User: The target is a RecX family transcriptional regulator from the Terrabacteria group, possibly just one domain: MTRGPEFEKARAEAAAFIGITASKSSGRVRQNLLKKGFDKAMADQAVLYFIERGYIDDERAAEAIARRYQGRKLRSQRMMAQVFIQNGIDRDLACRAAGRLPDDRETALELCRAQSSSDEETLLKLLLRRGYPHGLAREAVKNHMKKENE

The starting minibinder has 63 residues: MESDEDVFRQLMAKIREAKSLDDVEFLRDYVDFYSMLSGKGKLSENELKVLYRELDEAEKRLS

Computed backbone of the complex, before any changes:
Amino acid sequence: MTRGPEFEKARAEAAAFIGITASKSSGRVRQNLLKKGFDKAMADQAVLYFIERGYIDDERAAEAIARRYQGRKLRSQRMMAQVFIQNGIDRDLACRAAGRLPDDRETALELCRAQSSSDEETLLKLLLRRGYPHGLAREAVKNHMKKENE
Amino acid sequence: MESDEDVFRQLMAKIREAKSLDDVEFLRDYVDFYSMLSGKGKLSENELKVLYRELDEAEKRLS
Repeated sequence: MTRGPEFEKARAEAAAFIGITASKSSGRVRQNLLKKGFDKAMADQAVLYFIERGYIDDERAAEAIARRYQGRKLRSQRMMAQVFIQNGIDRDLACRAAGRLPDDRETALELCRAQSSSDEETLLKLLLRRGYPHGLAREAVKNHMKKENE
Repeated sequence: MESDEDVFRQLMAKIREAKSLDDVEFLRDYVDFYSMLSGKGKLSENELKVLYRELDEAEKRLS
């Protein structure tokens, strides 16, 4: 019987980690089970069980992750792809999900607006740390400073 | 401000809202976690009994 006591424990542990929102990635659920001492085969079986029933969906997980990076936490599309990968989403899906996010020009300006009373140099350093390309970052800061004077 | 929602209330609401037998099975796994939890601080024996009864009722409703 595929529902042996060990599998039932893996399912219970995974269900609690997935939670009612059901927004965890397959990679995060698998890693949680491995951390709790289940072997790879059991973890993979439990993850597949919940994927088949719709309680793990990496598209939904990517959307949930993206919601955590708004306002002062905004990052470039390129950096968001890395965030998705770090959160257990495969590279191809991560790149596609990042490509569906708002354009870097828009989010760079929004990030500048989220900063209170920052000078041009400080804003540029921040945008570079958030993964925005140099040229785009300079343009965004200049446009932001121009609107501040209007 | 919604600050004191507990696990029992959340699970009761979800069980009553369940739309499919798959939902009931997921929620049963979730409740099973708390029935097996060492320390058992978040759900009492009586709360678990009520949750399993509600799961059984939801299963009948959706069958």

Where do they meet?

Model: Binder helix 2 lies across target A12, A15 and A16, reaching I18, F50 and the loop residues G19, I20 and Y55. Target K9, R11 and E13 add charge to the site, and binder helix 1 also touches I20. All structures and binding outcomes here are computed, and none is measured.

User: What does D32N do as a first step?

Model: Binder D32, in helix 2, only grazes target A12. With the replacement, predicted binding is much stronger, and this becomes the working design. N32 still just grazes A12, but binder F26 gains contact with target G19, and binder M36 with A12. Removing the charge while keeping the size may let the helix settle more closely.

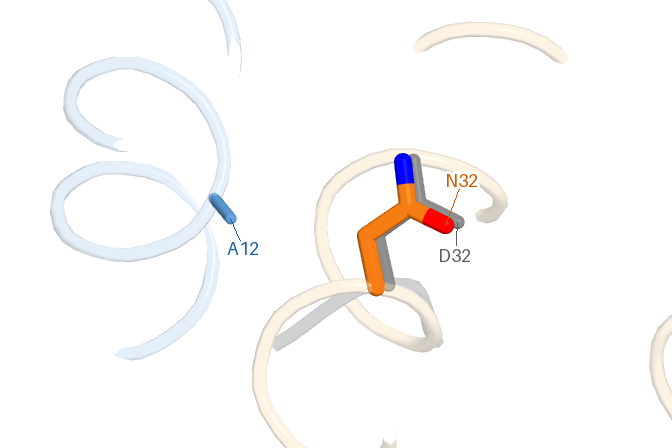
D32N beside target A12, with the old side chain gray, the new one orange and target residues blue. Dashes in these pictures mark polar contacts in a single prediction; some don't hold up in repeat predictions, and the text doesn't count them.

User: What about K14F, F26P, D29M and F33M together?

Model: Binder K14 touches target I20, and F26 nestles against target A15, I18, G19, F50 and Y55. Binder D29 forms a salt bridge with target R11, while F33 covers target A12, E13 and A16. The variant is far less likely to bind, by the model, and is dropped. No reliable pose emerges. Proline may distort helix 2 and methionine cannot form a salt bridge, but the effects cannot be separated.

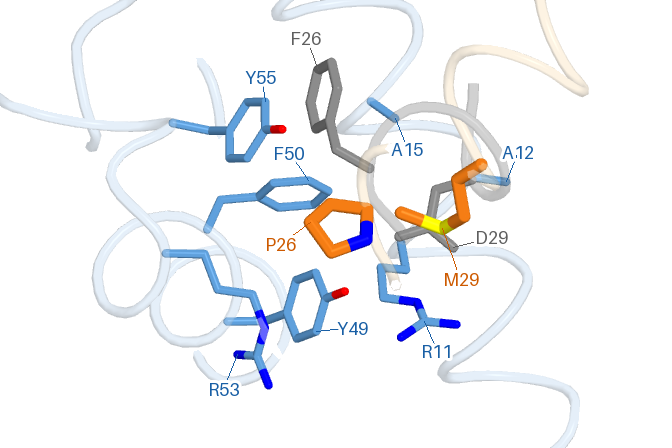
F26P and D29M near target R11, A15, F50 and Y55.

User: And F33Y alone?

Model: Binder F33 lies over target A12, E13 and A16. Predicted affinity is higher, so Y33 joins N32 in the working design. Tyrosine touches the same residues, leaving the gain unexplained by contacts, though its hydroxyl may suit the polar surroundings of E13.

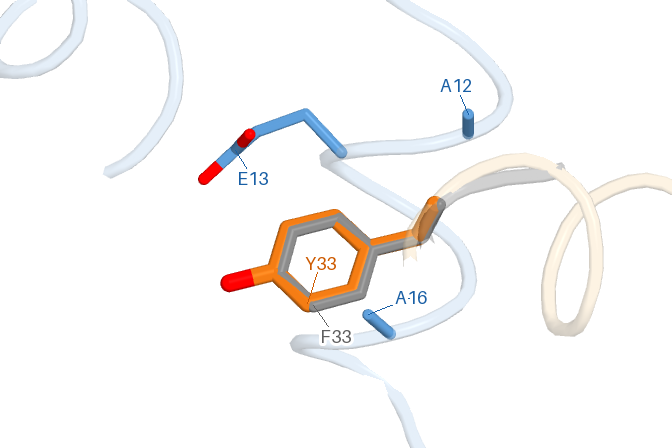
F33Y with target A12, E13 and A16.

User: How do D23N, D29E, Y30A and N32D fare?

Model: Binder D23 hydrogen-bonds to target Y55, D29 pairs with target R11, Y30 rests on target A16, G19 and I20, and N32 brushes target A12. The predicted effect is strongly negative, and nothing is kept. The model cannot place this variant with confidence. Losing the Y30 ring and reversing the earlier gain at position 32 could both contribute.

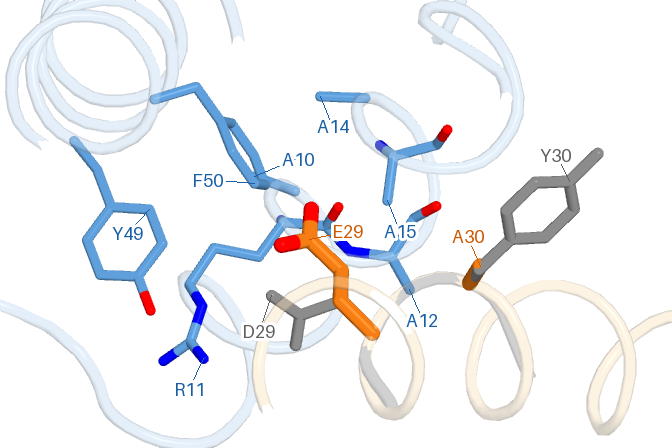
D29E and Y30A, laid onto the earlier design's pose, near target R11, A15 and F50.

User: What happens with K14L, E25S, F26V and Y30W?

Model: Binder K14 and Y30 share target I20, and F26 sits against the patch around target F50. Binder E25 forms salt bridges with target R11 and R53 and a hydrogen bond with Y49. Predicted binding is much weaker, so the working design stands. Without a dependable pose, one can only suggest that valine covers too little, tryptophan crowds the loop, or serine gives up useful charge.

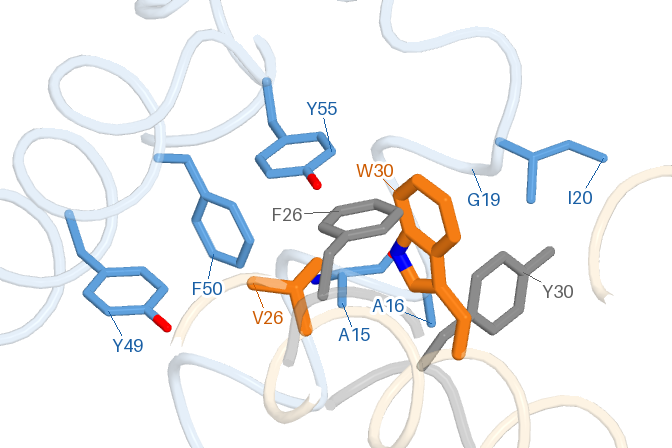
Y30W and F26V among target A15, G19, I20, F50 and Y55.

User: What if the only replacement is E25D?

Model: Binder E25 reaches target R11, R53 and Y49. Predicted affinity is about the same, and E25 stays. The shorter D25 loses the salt bridges and merely brushes Y49. Binder D23 also loses its backbone hydrogen bond with target Y55, while binder Q10 gains contact with target I20. The E25 salt bridges therefore seem dispensable.

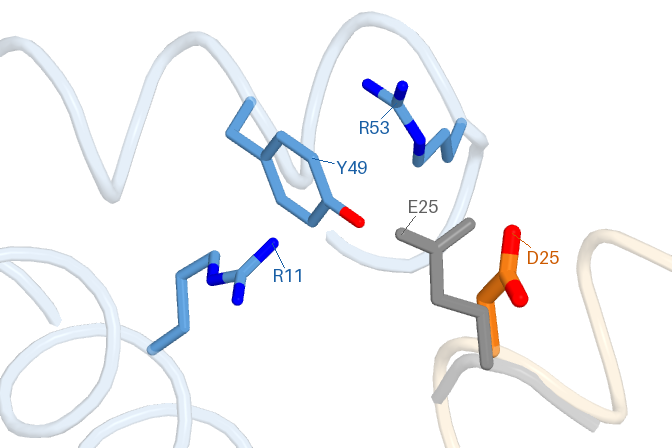
E25D with target R11, Y49 and R53.

User: And the opposite exchange, D29E?

Model: Binder D29 lies against target R11 in a salt bridge. By the model, the variant is far less likely to bind, and D29 stays. No trustworthy pose is found. Since glutamate keeps the charge and adds just one methylene, this position probably depends on side-chain length and geometry.

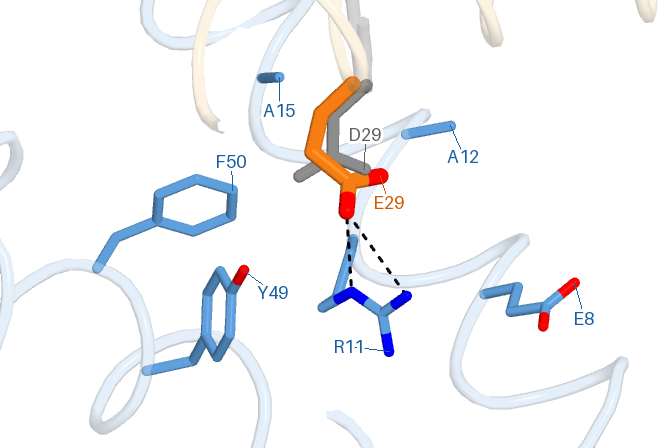
D29E near target E8, R11, A12 and A15.

User: What does E2V do?

Model: Binder E2, at the start of helix 1, has no lasting contact with the target. Predicted binding is essentially unchanged, and the replacement is not kept. Valine finds no steady partner either, presumably because it lies outside the interface.

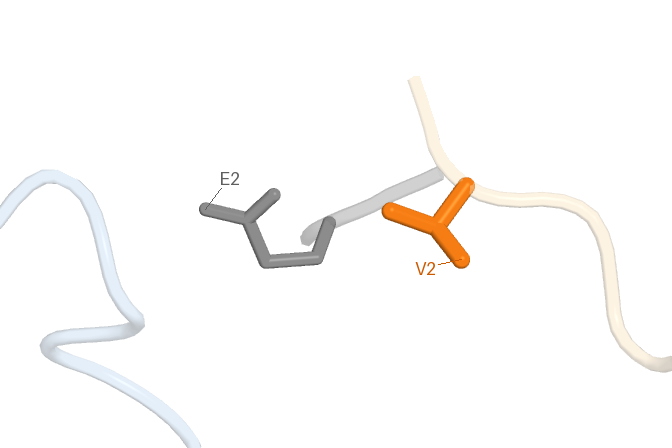
E2V, with the old binder laid onto the new pose and no target residue close enough to draw.

User: And E2A?

Model: This replaces the same unengaged glutamate. The predicted effect is about neutral, so E2 remains. Alanine also makes no stable contact, suggesting that the charge here matters little.

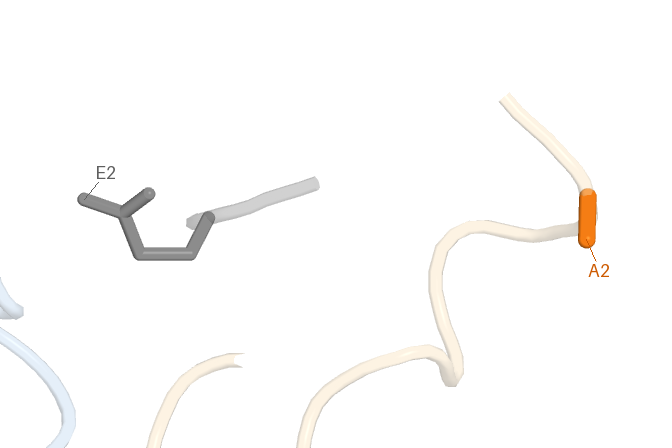
E2A, with the old binder overlaid on the new pose and no target residue in range.

User: What about E25L, D29E, Y33R and M36F?

Model: Binder E25 and D29 both pair with target R11, Y33 covers target A12, E13 and A16, and M36 touches target K9 and A12. Predicted affinity is much lower, and the set is discarded. Its placement is uncertain. D29E is damaging alone and could suffice, so this step says little about the other replacements.

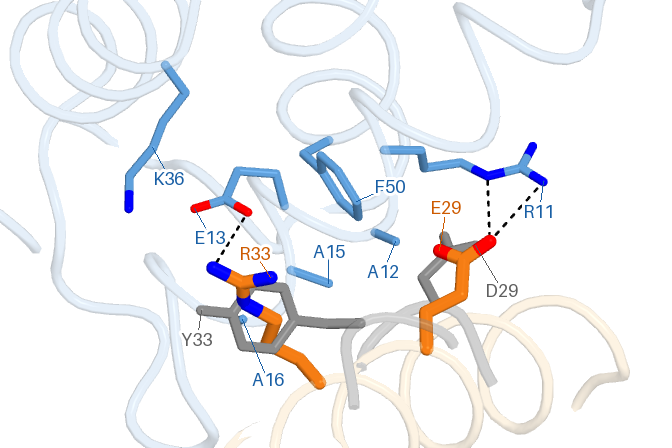
D29E and Y33R near target R11, A12, E13 and A16.

User: How about K14R, F26H, Y30M and Y33Q?

Model: Binder K14 meets target I20, while the rings of F26, Y30 and Y33 cover the target from F50 and the loop across to A12. Predicted binding is far weaker, and none is carried forward. There is no reliable pose to inspect, but exchanging these rings for more polar or flexible side chains plausibly removes much of the nonpolar contact.

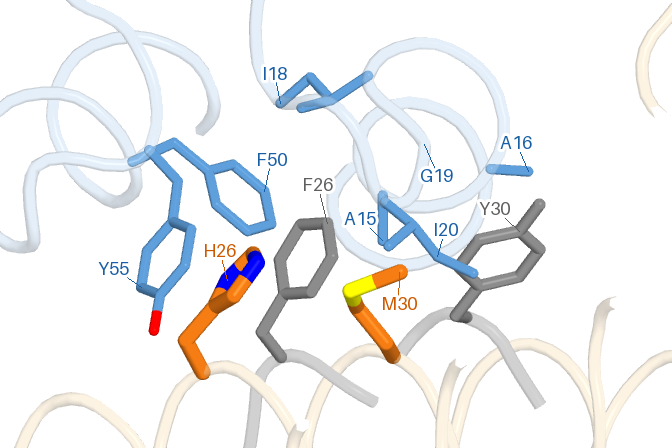
F26H and Y30M with target A15, I18, I20, F50 and Y55.

User: And E25F, D29E, Y30W and Y33N?

Model: Binder E25 and D29 engage target R11, Y30 lies on target A16, G19 and I20, and Y33 on target A12, E13 and A16. The predicted effect is large and negative, leaving the working design as it is. The model settles on no convincing arrangement. D29E is again a likely contributor, which prevents a separate verdict on the others.

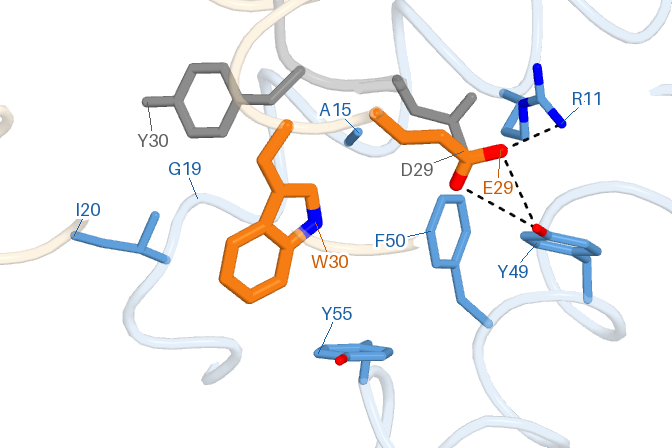
Y30W and D29E near target R11, A15, G19 and I20.

User: What does N32K do?

Model: Binder N32 only skims target A12. Predicted affinity is much lower, so N32 stays. K32 forms a salt bridge with target E8 and binder L37 meets A12, but binder M36 loses target K9 and A12. The new pairing may draw the helix into a poorer position. Neutral asparagine outperforms both charged residues tried here.

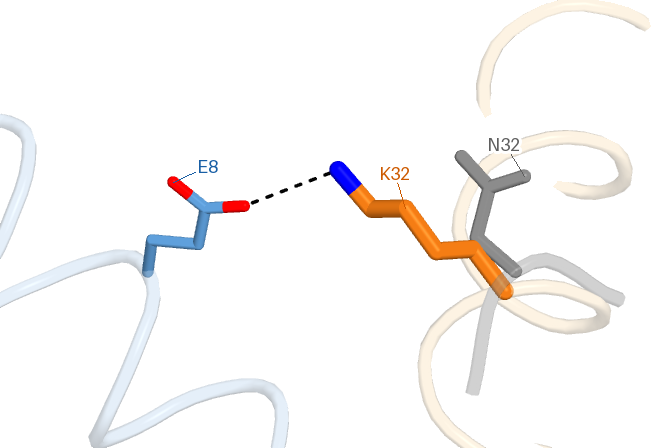
N32K and target E8, with the old binder laid onto the new pose.

User: And Y33Q by itself?

Model: Binder Y33 spans target A12, E13 and A16. The model makes this variant much less likely to bind, and Y33 is retained. Q33 keeps A12 and A16 but loses E13. Elsewhere, binder Y30 loses target G19, M36 loses target A12, and D23 loses its backbone hydrogen bond with target Y55. A broad ring here may help seat the whole helix.

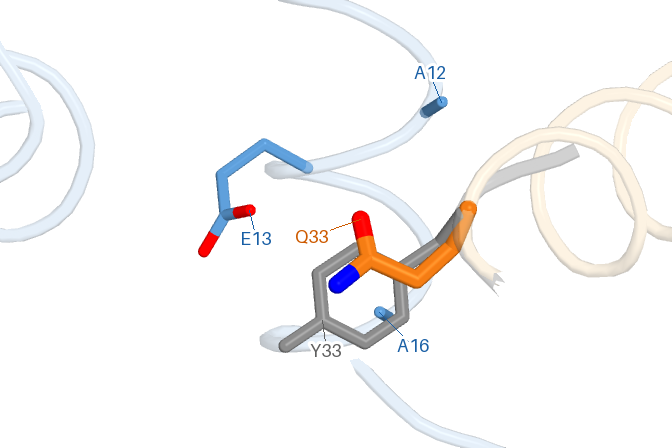
Y33Q against target A12, E13 and A16.

User: What about E2M?

Model: Binder E2 has no steady partner on the target. Predicted binding is about level, and E2 is kept. M2 does reach target I20, but a contact from a probably mobile chain end seems to add little.

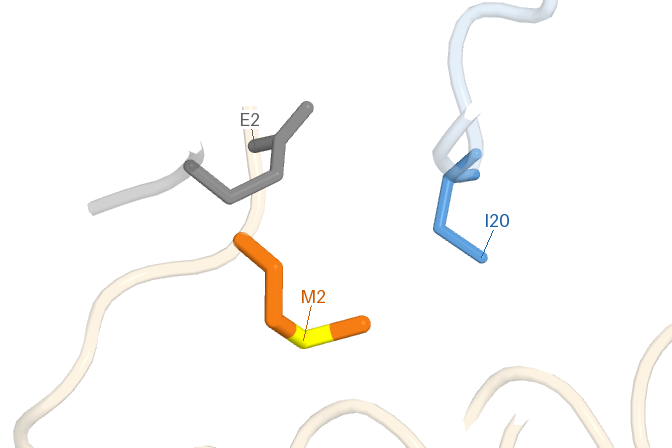
E2M and target I20, with the old binder overlaid on the new pose.

User: How do Q10M, E17N, D23E and E59Q fare?

Model: Binder Q10 grazes target I20, and D23 hydrogen-bonds to target Y55. Binder E17 in helix 1 and E59 in helix 3 make no lasting target contact. Predicted binding is stronger, and all four enter the working design. M10 rests against I20, E23 only brushes Y55, and N17 and Q59 remain unengaged. Better nonpolar cover of I20 or reduced negative charge might explain the gain, but no replacement is isolated.

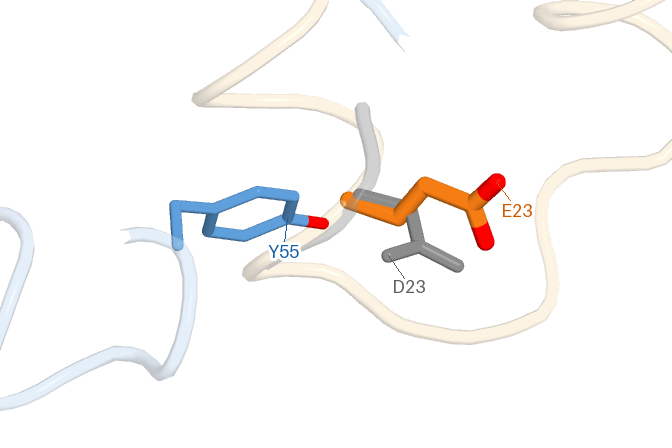
D23E beside target Y55.

User: What happens with K14R, D22S, E23D and Y30R?

Model: Binder K14 touches target I20, D22 skims target R53 and Y55, E23 brushes that same Y55, and Y30 covers target G19 and I20. Predicted affinity is lower, and the set is dropped. R14 and S22 keep similar contacts, and D23 regains a hydrogen bond to Y55. R30 leaves the loop for target A15, while binder F26 loses G19. Uncovering the loop is a plausible cause, though unproven.

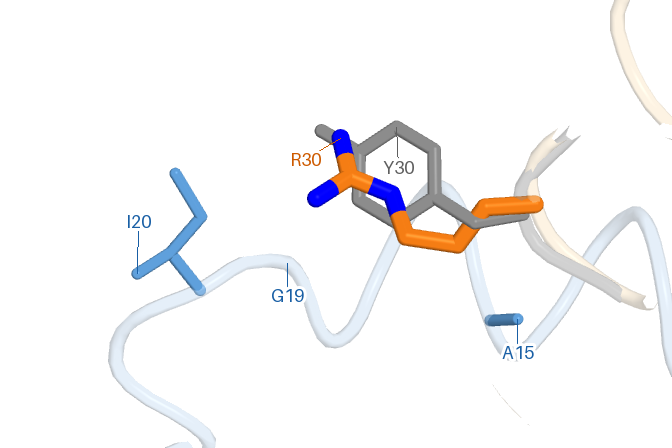
Y30R with target A15, G19 and I20.

User: And K14L, D22E, E25K and F26Y?

Model: Binder K14 meets target I20, D22 grazes target R53 and Y55, E25 pairs with target R11, and F26 contacts target A15, I18, G19, F50 and Y55. The predicted effect is negative, so the working design holds. E22 gains a salt bridge with R53, but K25 puts a positive charge near that arginine. Y26 hydrogen-bonds to the backbone of A15 and G19 while losing packing against I18 and G19. L14 scarcely reaches I20, and binder Y30 loses it. Repulsion and lost packing may outweigh the new polar bonds.

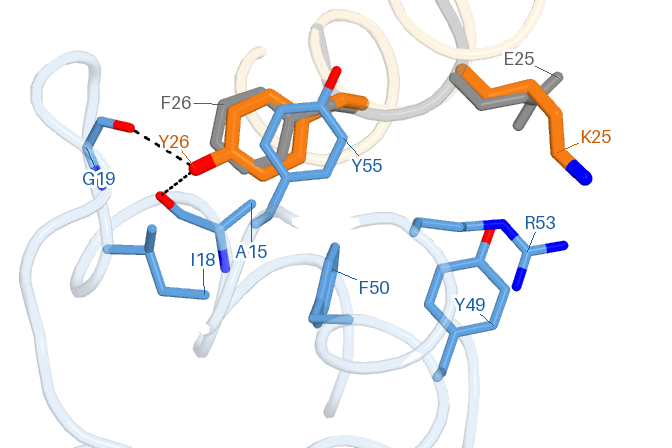
F26Y and E25K among target A15, I18, G19, F50, R53 and Y55.

User: Which design is best overall?

Model: The one carrying Q10M, E17N, D23E, D32N, F33Y and E59Q, which has a confidently modelled interface and much stronger predicted binding than the start: MESDEDVFRMLMAKIRNAKSLDEVEFLRDYVNYYSMLSGKGKLSENELKVLYRELDEAQKRLS

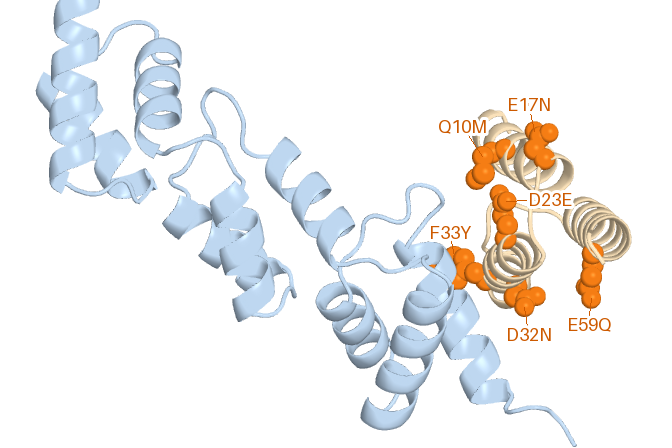
The whole final complex, with the target pale blue, the binder pale orange and side chains that differ from the start as orange spheres.

User: What does this target want from a binder?

Model: The predictions favor a helix presenting aromatic rings to a surface rich in small residues. Binder F26 covers target A15, I18, G19, F50 and Y55, and Y30 covers target G19 and I20, although both are varied only alongside other positions. At binder position 33, over target A12, E13 and A16, tyrosine beats phenylalanine and far surpasses glutamine.

Around these rings, they favor a short acidic D29 against target R11 and a neutral N32. Binder M10 and K14 lay long side chains against target I20, as M36 does against target K9 and A12. Binder position 25 accepts either acid, and position 2 is indifferent to the replacements tried.

The predictions argue against glutamate at 29, either charge at 32 and losing the ring at 33, and more tentatively against a positive charge near target R53 or stripping cover from I20. An added salt bridge or hydrogen bond appears to be a poor trade when it costs that packing.